# Changing a nanobody against a YggL family protein

The target is a YggL family protein from Uliginosibacterium sp., possibly just one domain of it. The site spans a patch of largely hydrophobic strand residues and the loops and helices around it.

Target sequence: METTKVSRNRVRRLNTRQRKKLYLGEFQELLFELRVEFRTPLEAGAYYQVWDPLILFIEARGLAVAGLGGRFPLAATDGLIFAANRGSPTDADRAAVLAWLEARPEVLSVAAGEFTDAWHGEGGL

Starting nanobody: QVQLVESGGGLVQAGGSLRLSCAASGFTSSIFKMAWYRQAPGKEREWVAAILIINGRTKYADSVKGRFTISRDNAKNTVYLQMNSLKPEDTAVYYCYVRQGGSYWGQGTQVTVSA

Predicted starting complex, target first:
Amino acid sequence: METTKVSRNRVRRLNTRQRKKLYLGEFQELLFELRVEFRTPLEAGAYYQVWDPLILFIEARGLAVAGLGGRFPLAATDGLIFAANRGSPTDADRAAVLAWLEARPEVLSVAAGEFTDAWHGEGGL
Amino acid sequence: QVQLVESGGGLVQAGGSLRLSCAASGFTSSIFKMAWYRQAPGKEREWVAAILIINGRTKYADSVKGRFTISRDNAKNTVYLQMNSLKPEDTAVYYCYVRQGGSYWGQGTQVTVSA
Repeated sequence: METTKVSRNRVRRLNTRQRKKLYLGEFQELLFELRVEFRTPLEAGAYYQVWDPLILFIEARGLAVAGLGGRFPLAATDGLIFAANRGSPTDADRAAVLAWLEARPEVLSVAAGEFTDAWHGEGGL
Repeated sequence: QVQLVESGGGLVQAGGSLRLSCAASGFTSSIFKMAWYRQAPGKEREWVAAILIINGRTKYADSVKGRFTISRDNAKNTVYLQMNSLKPEDTAVYYCYVRQGGSYWGQGTQVTVSA
């Protein structure tokens, strides 16, 4: 018996209920990794002066974040950006987060990863 | 220092139950996902179950749906895997996994299910 494989062509032929059940197509949930380096290691107070406005910016876009902390003084940090509810960040979201962080005087560099599956991927920086 | 400590593994007869625990410590910010993976001898590590921290949503591998339940104690930063109706093919080392920004793995706990 021929086994069913999930491909791009097959995804197009699946109905909405099937795609939702399999988390495919418009129902796949993606995230991206974010890495930030600071010009000098930040103590907790200085870090939260960056972090609090960042979280507000991210939440205003319907997104959420995990990670982005660490042990102080903090020279670098990493985290994940994902949709606060069902869904995925967009290319525009990723670009906006990068631009926002690049504009911070405390930030030496920021990098965003490719979109990866939120549920099945192991991920790691 | 981040640590993941699994417990609750052991030997059980088919049809029996076990409850695995994974206590996470040393995390200073929000966790995205906590999950269980398993690896049988000679096989690749496979995903078993996951819970997303922000919304409590869970997913399971088809092979364990209806038999296993993942849950988290928010106050203790601990994840559990309740394993019911165990089968010999569930025999594996079970690993706790946490994703925050990077990935963190426990040392594993052996589960052996005898016929």

All the structures and binding changes described here come from computation, not measurement. Residues are numbered sequentially along each chain, without an antibody numbering scheme. Each candidate is made from, and compared with, the best design so far, called the template.

## R57S and Y97F

Relative to the template, would R57S with Y97F be expected to raise or lower binding? Lower it, most likely.

In CDR2, the binder's Arg57 forms a salt bridge with the target's Glu29 and rests against Trp119, though it lies near the like-charged Arg86. Tyr97, in CDR3, touches the target's Glu122. The candidate has no reliable pose. Serine plausibly falls short of arginine's partners, but the paired changes cannot be judged separately. The template stays.

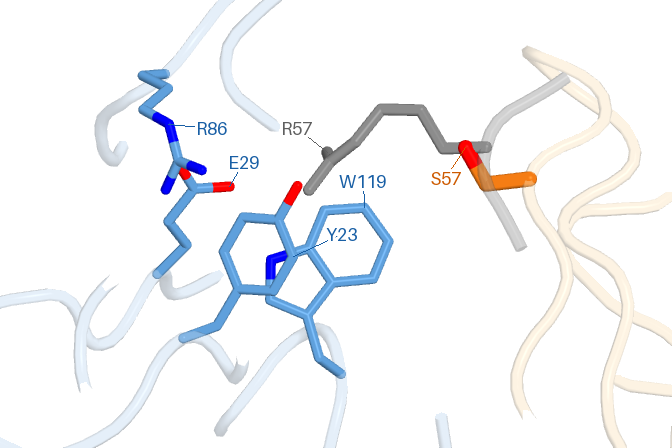
R57S beside the target's Tyr23, Glu29, Arg86 and Trp119, with the old side chain gray, the new one orange and target residues blue. Only one of the repeated predictions is pictured each time, with dashes for its possible hydrogen bonds; the discussion ignores those that don't recur across predictions.

## S30L and F32Q

Would S30L with F32Q tighten or loosen the predicted grip? Loosen it, by a wide margin.

In CDR1, Ser30 makes a backbone-to-backbone hydrogen bond with the target's Gly67, and Phe32 nestles among the target's Leu31, Ala66, Leu80, Phe82 and Ala118. Polar glutamine probably suits this greasy patch poorly, and leucine may crowd the backbone pairing. With no dependable pose, both explanations remain guesses. Neither change is kept.

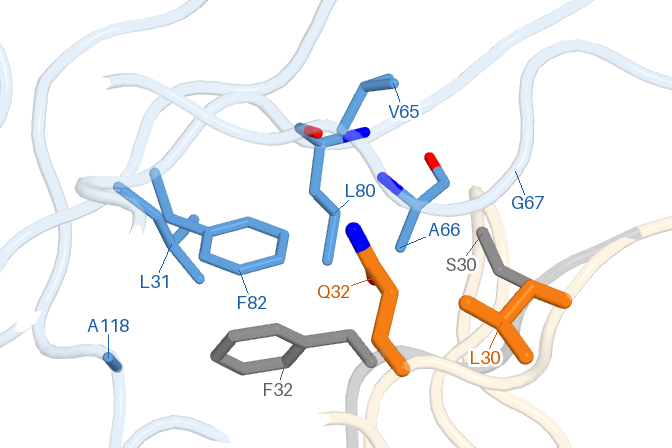
S30L and F32Q laid onto the template's pose, near the target's Leu31, Gly67, Leu80 and Phe82.

## L52I and R57V

If the binder carried L52I and R57V, would its predicted binding get stronger? No, it would weaken sharply.

Both CDR2 residues lean on the target's Trp119. Isoleucine and valine branch close to the backbone and may fit the ring less well, and valine offers the target's Glu29 no polar partner. The candidate cannot be placed with confidence and is dropped.

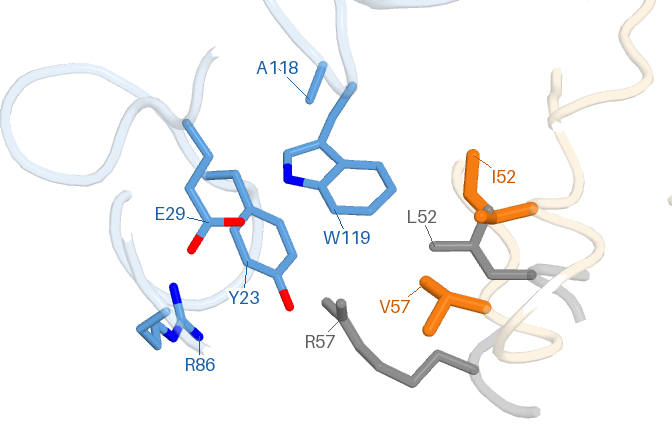
L52I and R57V near the target's Glu29, Arg86 and Trp119.

## S29R and R57H

Would S29R with R57H be expected to raise or lower binding? Raise it, most likely.

Ser29, in CDR1, touches only the target's Gly67. Arginine keeps that contact and reaches a target helix, lying against Tyr47, Tyr48 and Trp51 and hydrogen bonding to both tyrosines. Its long chain and flat, charged tip suit aromatic surfaces.

His57 trades the salt bridge with the target's Glu29 for a hydrogen bond and packs against Tyr23, Arg86 and Trp119. Being mostly neutral, it may ease repulsion from Arg86. The binder's Thr58 also gains a backbone hydrogen bond to the target's Tyr23, while its Trp47, Ala50 and Tyr97 lose packing. Either change could account for the gain, and both enter the template.

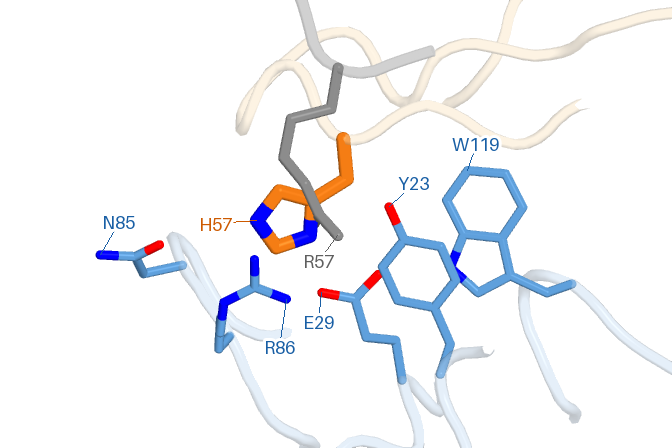
R57H among the target's Tyr23, Glu29, Asn85, Arg86 and Trp119.

## L52F and I54F

Would L52F with I54F tighten or loosen the modelled grip? Loosen it greatly.

In CDR2, Leu52 meets the target's Trp119, and Ile54 sits against Ala64, Phe82 and Ala84. Phenylalanines remain hydrophobic, but their rigid rings may be too bulky here. No trustworthy pose emerges to check this, and the template stands.

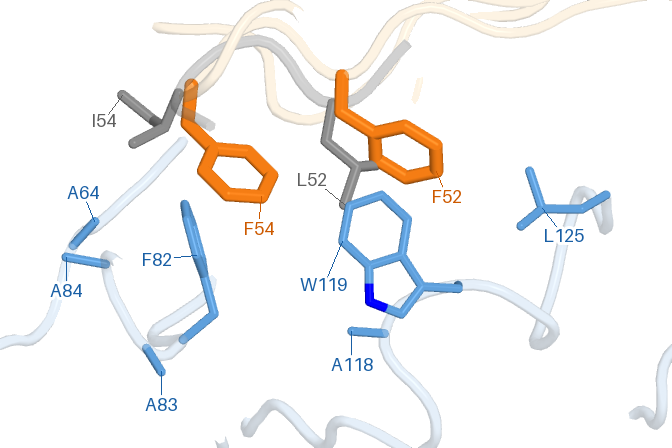
L52F and I54F near the target's Ala64, Phe82, Ala84 and Trp119.

## S30W

If the binder carried S30W, would its computed binding get stronger? No, it would become much weaker.

Tryptophan packs against the target's Gly67, Gly79 and Leu80, but the backbone hydrogen bond to Gly67 disappears and the binder shifts. Its Arg29 loses the hydrogen bond to the target's Tyr47 and contact with Trp51 and Gly67. It forms salt bridges with the target's Glu33 and Asp78 instead, near the like-charged Arg35. The large ring seems to push CDR1 out of a better arrangement, so Ser30 stays.

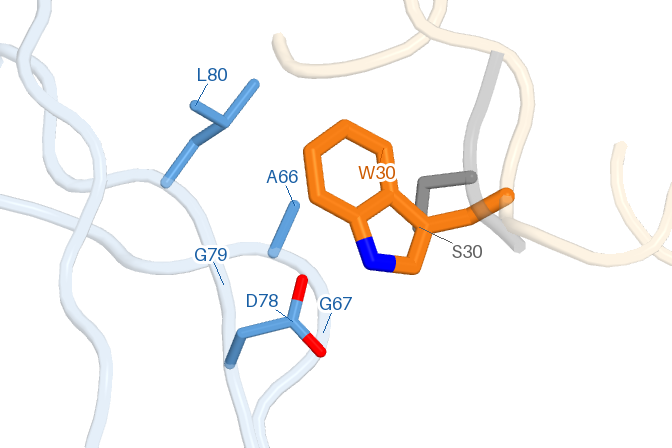
S30W with the old binder laid onto the new pose, near the target's Gly67, Gly79 and Leu80.

## R29K and L52N

Would R29K with L52N be expected to raise or lower binding? Lower it steeply, most likely.

Lysine retains Arg29's charge but lacks the flat group that suits the target's Tyr47, Tyr48 and Trp51. Asparagine puts a polar amide where Leu52 covers the target's Trp119. Either could be costly, but the pose is too uncertain to tell. Both are discarded.

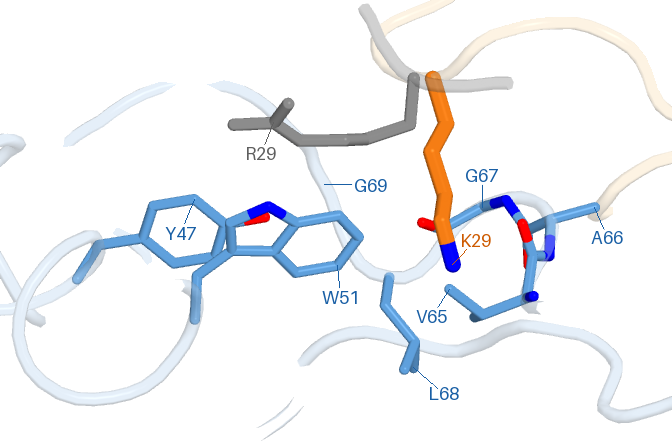
R29K laid onto the template's pose, near the target's Tyr47, Trp51 and Gly67.

## Y97F

Would Y97F alone tighten or loosen the predicted grip? Loosen it considerably.

Tyr97 now only grazes the target's Gly123, whereas phenylalanine packs against Glu122 and Gly123. The binder's Gln1, Ser30 and Phe32 gain contacts too. In CDR2, however, His57 loses its hold on the target's Glu29 and Arg86, and Thr58 loses its bond to Tyr23. Those losses may outweigh the gains, though the contacts do not explain why removing a hydroxyl has such distant effects. The template stays.

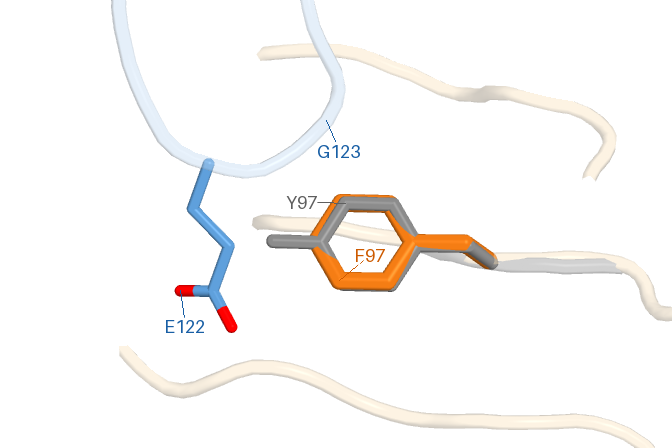
Y97F with the old binder laid onto the new pose, beside the target's Glu122 and Gly123.

## G101S

If the binder carried G101S, would its predicted binding get stronger? Yes, it would.

Gly101, in CDR3, only brushes the target's Asp78 and Leu80. Serine settles against Asp78 and Gly79, probably filling a small gap and offering a hydroxyl to the acidic side chain. This single change earns the credit and joins the template.

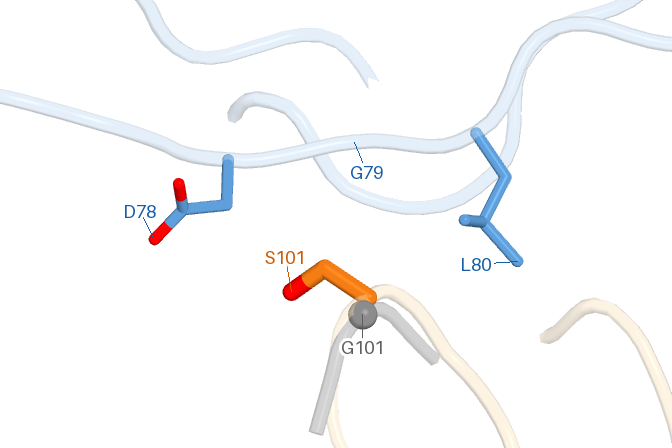
G101S beside the target's Asp78, Gly79 and Leu80.

## T58F and Y97L

Would T58F with Y97L be expected to raise or lower binding? Lower it substantially, most likely.

Phe58 lacks Thr58's backbone hydrogen bond to the target's Tyr23 and only skims Trp119. Tyr97 packs against the target's Leu125 in this template, while leucine hardly reaches it. In CDR1, Thr28 loses its bond to the target's Gly70 backbone and Arg29 lets go of Tyr48. New packing by the binder's Arg29 and Ala50 apparently fails to compensate, and neither change is kept.

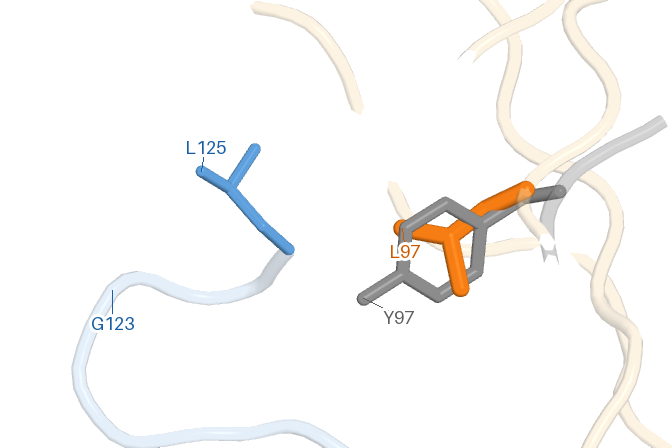
Y97L near the target's Gly123 and Leu125.

## S30T and Y97I

Would S30T with Y97I tighten or loosen the computed grip? Loosen it markedly.

Thr30 preserves the backbone pairing with the target's Gly67, but Ile97 loses Leu125 and finds no lasting partner. The binder's Phe32 gains contact with Ala66, while its Thr28 loses the bond to Gly70 and its Arg99 the salt bridge to the target's Glu33. These losses may explain the drop, though neither change can be singled out. The template stands.

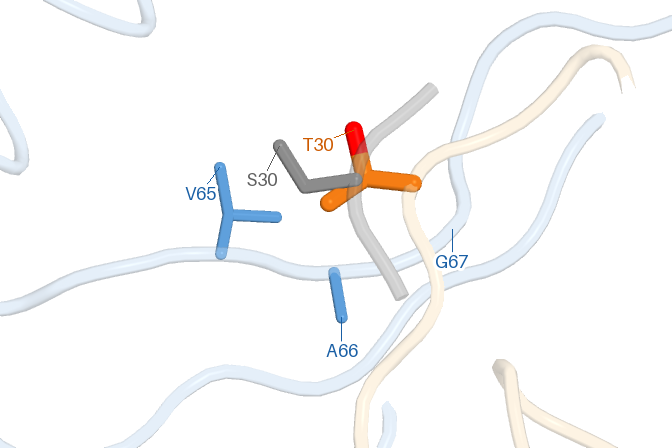
S30T beside the target's Val65, Ala66 and Gly67.

## N55S and Y97K

If the binder carried N55S and Y97K, would its modelled binding get stronger? Yes, it would.

Asn55, in CDR2, lightly touches the target's Glu29, Ala84 and Asn85, and serine retains only faint contact with the latter two. The nearby His57 gains a hydrogen bond to Asn85, perhaps because serine leaves more room. Lys97 scarcely meets the target's Leu125, so tyrosine's packing there appears dispensable. The contacts explain little of the gain and cannot assign it to either change. Both enter the template.

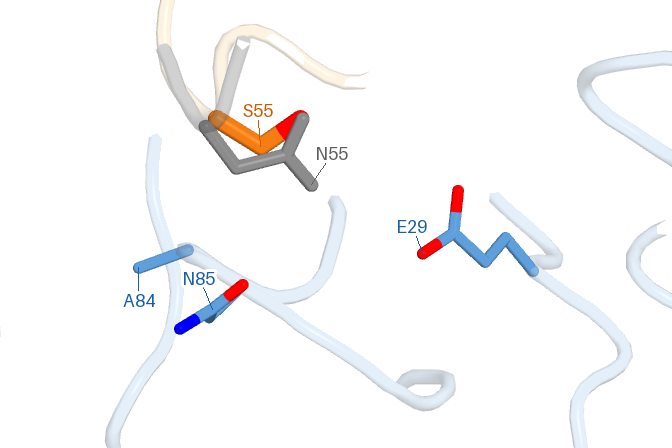
N55S near the target's Glu29, Ala84 and Asn85.

## S30V and K33V

Would S30V with K33V be expected to raise or lower binding? Lower it a great deal, most likely.

In the template's CDR1, Ser30 pairs with the target's Gly67, and Lys33 hydrogen bonds to the backbone of Ala118 and Gly124. The candidate adopts a different pose, with Val30 against the target's Gly70 and Val33 against Leu125. Valine's side chain cannot replace lysine's hydrogen bonds, and losing both anchors plausibly lets the binder move. The candidate is dropped.

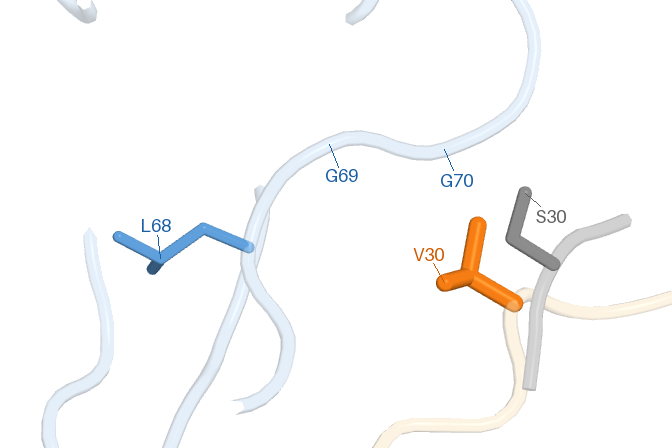
S30V with the old binder laid onto the new pose, near the target's Leu68, Gly69 and Gly70.

## R29V and K59W

Would R29V with K59W tighten or loosen the predicted grip? Loosen it severely.

Valine is probably too short to follow Arg29 to the target's Tyr48 and Trp51. In CDR2, the slender Lys59 lies against the target's Leu22, Tyr23 and Trp119, where tryptophan may not fit. No credible pose supports either explanation, and the template stays.

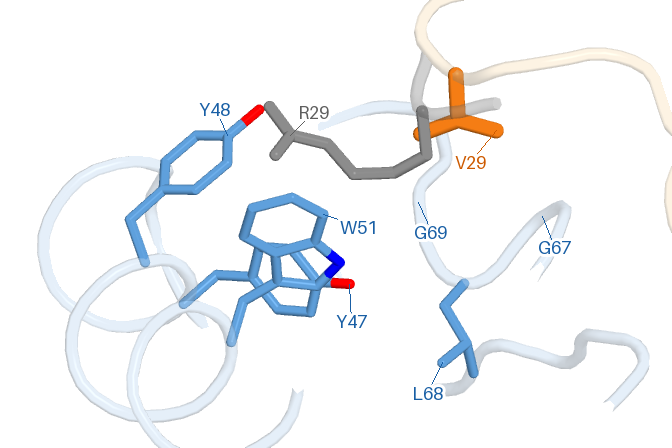
R29V near the target's Tyr47, Tyr48, Trp51 and Gly67.

## S101T

If the binder carried S101T, would its computed binding get stronger? No, it would stay about the same.

In this template, Ser101 hydrogen bonds to the target's Asp78. Threonine keeps that bond, adds one to the Asp78 backbone and exchanges contact with Gly79 for the target's Glu33. The shared hydroxyl seems sufficient, and serine remains.

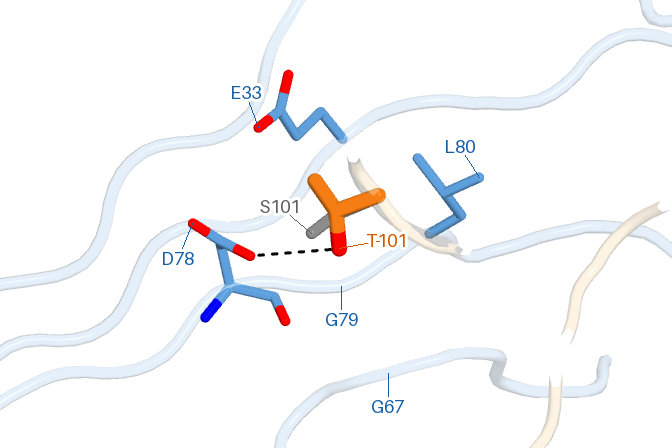
S101T beside the target's Glu33, Asp78 and Gly79.

## A50G and S101R

Would A50G with S101R be expected to raise or lower binding? Lower it heavily, most likely.

Ala50, in CDR2, has only glancing contact with the target's Trp119 and Leu125, but glycine could make its strand more flexible. Arginine complements the target's Asp78 in charge, yet may overfill Ser101's space. Without a reliable pose the cause stays open, and both changes are discarded.

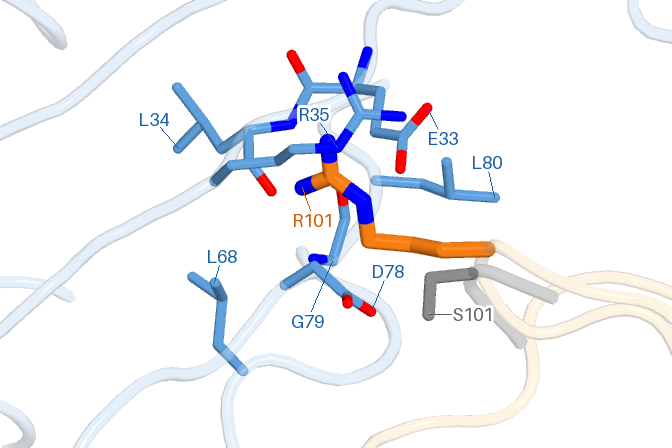
S101R laid onto the template's pose, near the target's Glu33, Arg35, Asp78 and Leu80.

## T58N and S101N

Would T58N with S101N tighten or loosen the modelled grip? Neither, likely.

Asn58 keeps the backbone hydrogen bond to the target's Tyr23. Asn101 maintains serine's contacts with Asp78 and Gly79 and adds a bond to the Asp78 backbone, while the binder's Arg29 regains its bond to the target's Tyr47. Compact polar residues appear tolerated at both positions, but the template is retained.

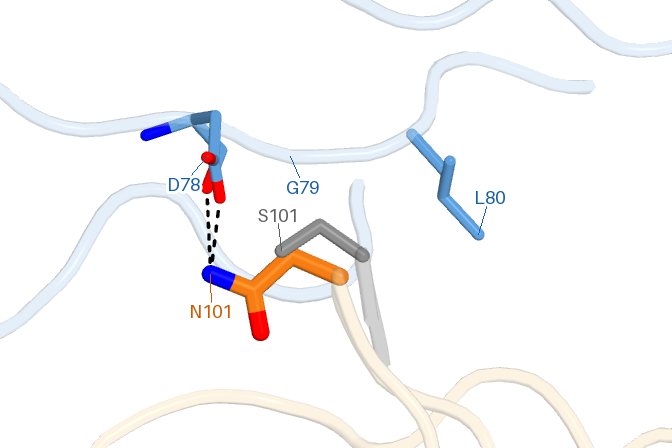
S101N beside the target's Asp78, Gly79 and Leu80.

## What this target wants from a binder

The best design carries S29R, N55S, R57H, Y97K and G101S. Its modelled interface is confident, and it is predicted to bind far better than the starting nanobody.

Final sequence: QVQLVESGGGLVQAGGSLRLSCAASGFTRSIFKMAWYRQAPGKEREWVAAILIISGHTKYADSVKGRFTISRDNAKNTVYLQMNSLKPEDTAVYYCKVRQSGSYWGQGTQVTVSA

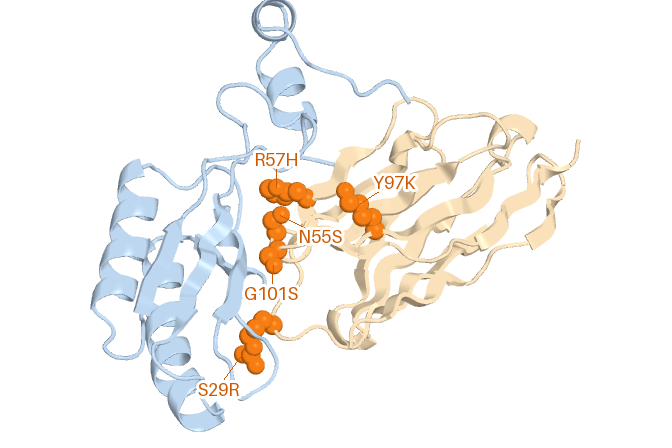
The final complex, with the target pale blue, the binder pale orange and side chains that differ from the start as orange spheres.

In CDR1, the predictions favor Arg29 against the target's Tyr48 and Trp51, a small Ser30 pairing with Gly67, and aromatic Phe32 on the patch around Leu80 and Phe82. Thr28 and Lys33 supply hydrogen bonds to the target's backbone.

In CDR2, they favor medium-sized hydrophobic residues at 52 and 54, against the target's Trp119 and Phe82. His57 bonds to the target's Glu29 and Asn85, beside a small Ser55. Threonine or asparagine at 58 preserves the backbone bond to the target's Tyr23, and slender Lys59 packs alongside.

In CDR3, they favor a compact hydrogen bond donor at 101 facing the target's Asp78, with Arg99 resting on Leu80. Lysine is accommodated at 97, although its own contribution is unclear.

The clearest changes to avoid, each tested alone, are tryptophan at 30 and phenylalanine at 97. Paired changes also caution against polar residues at 32 or 52, replacing Arg29 or Lys33, and added bulk in CDR2 or arginine at 101. Throughout, the predictions favor new contacts that leave the existing CDR1 and CDR2 anchors in place.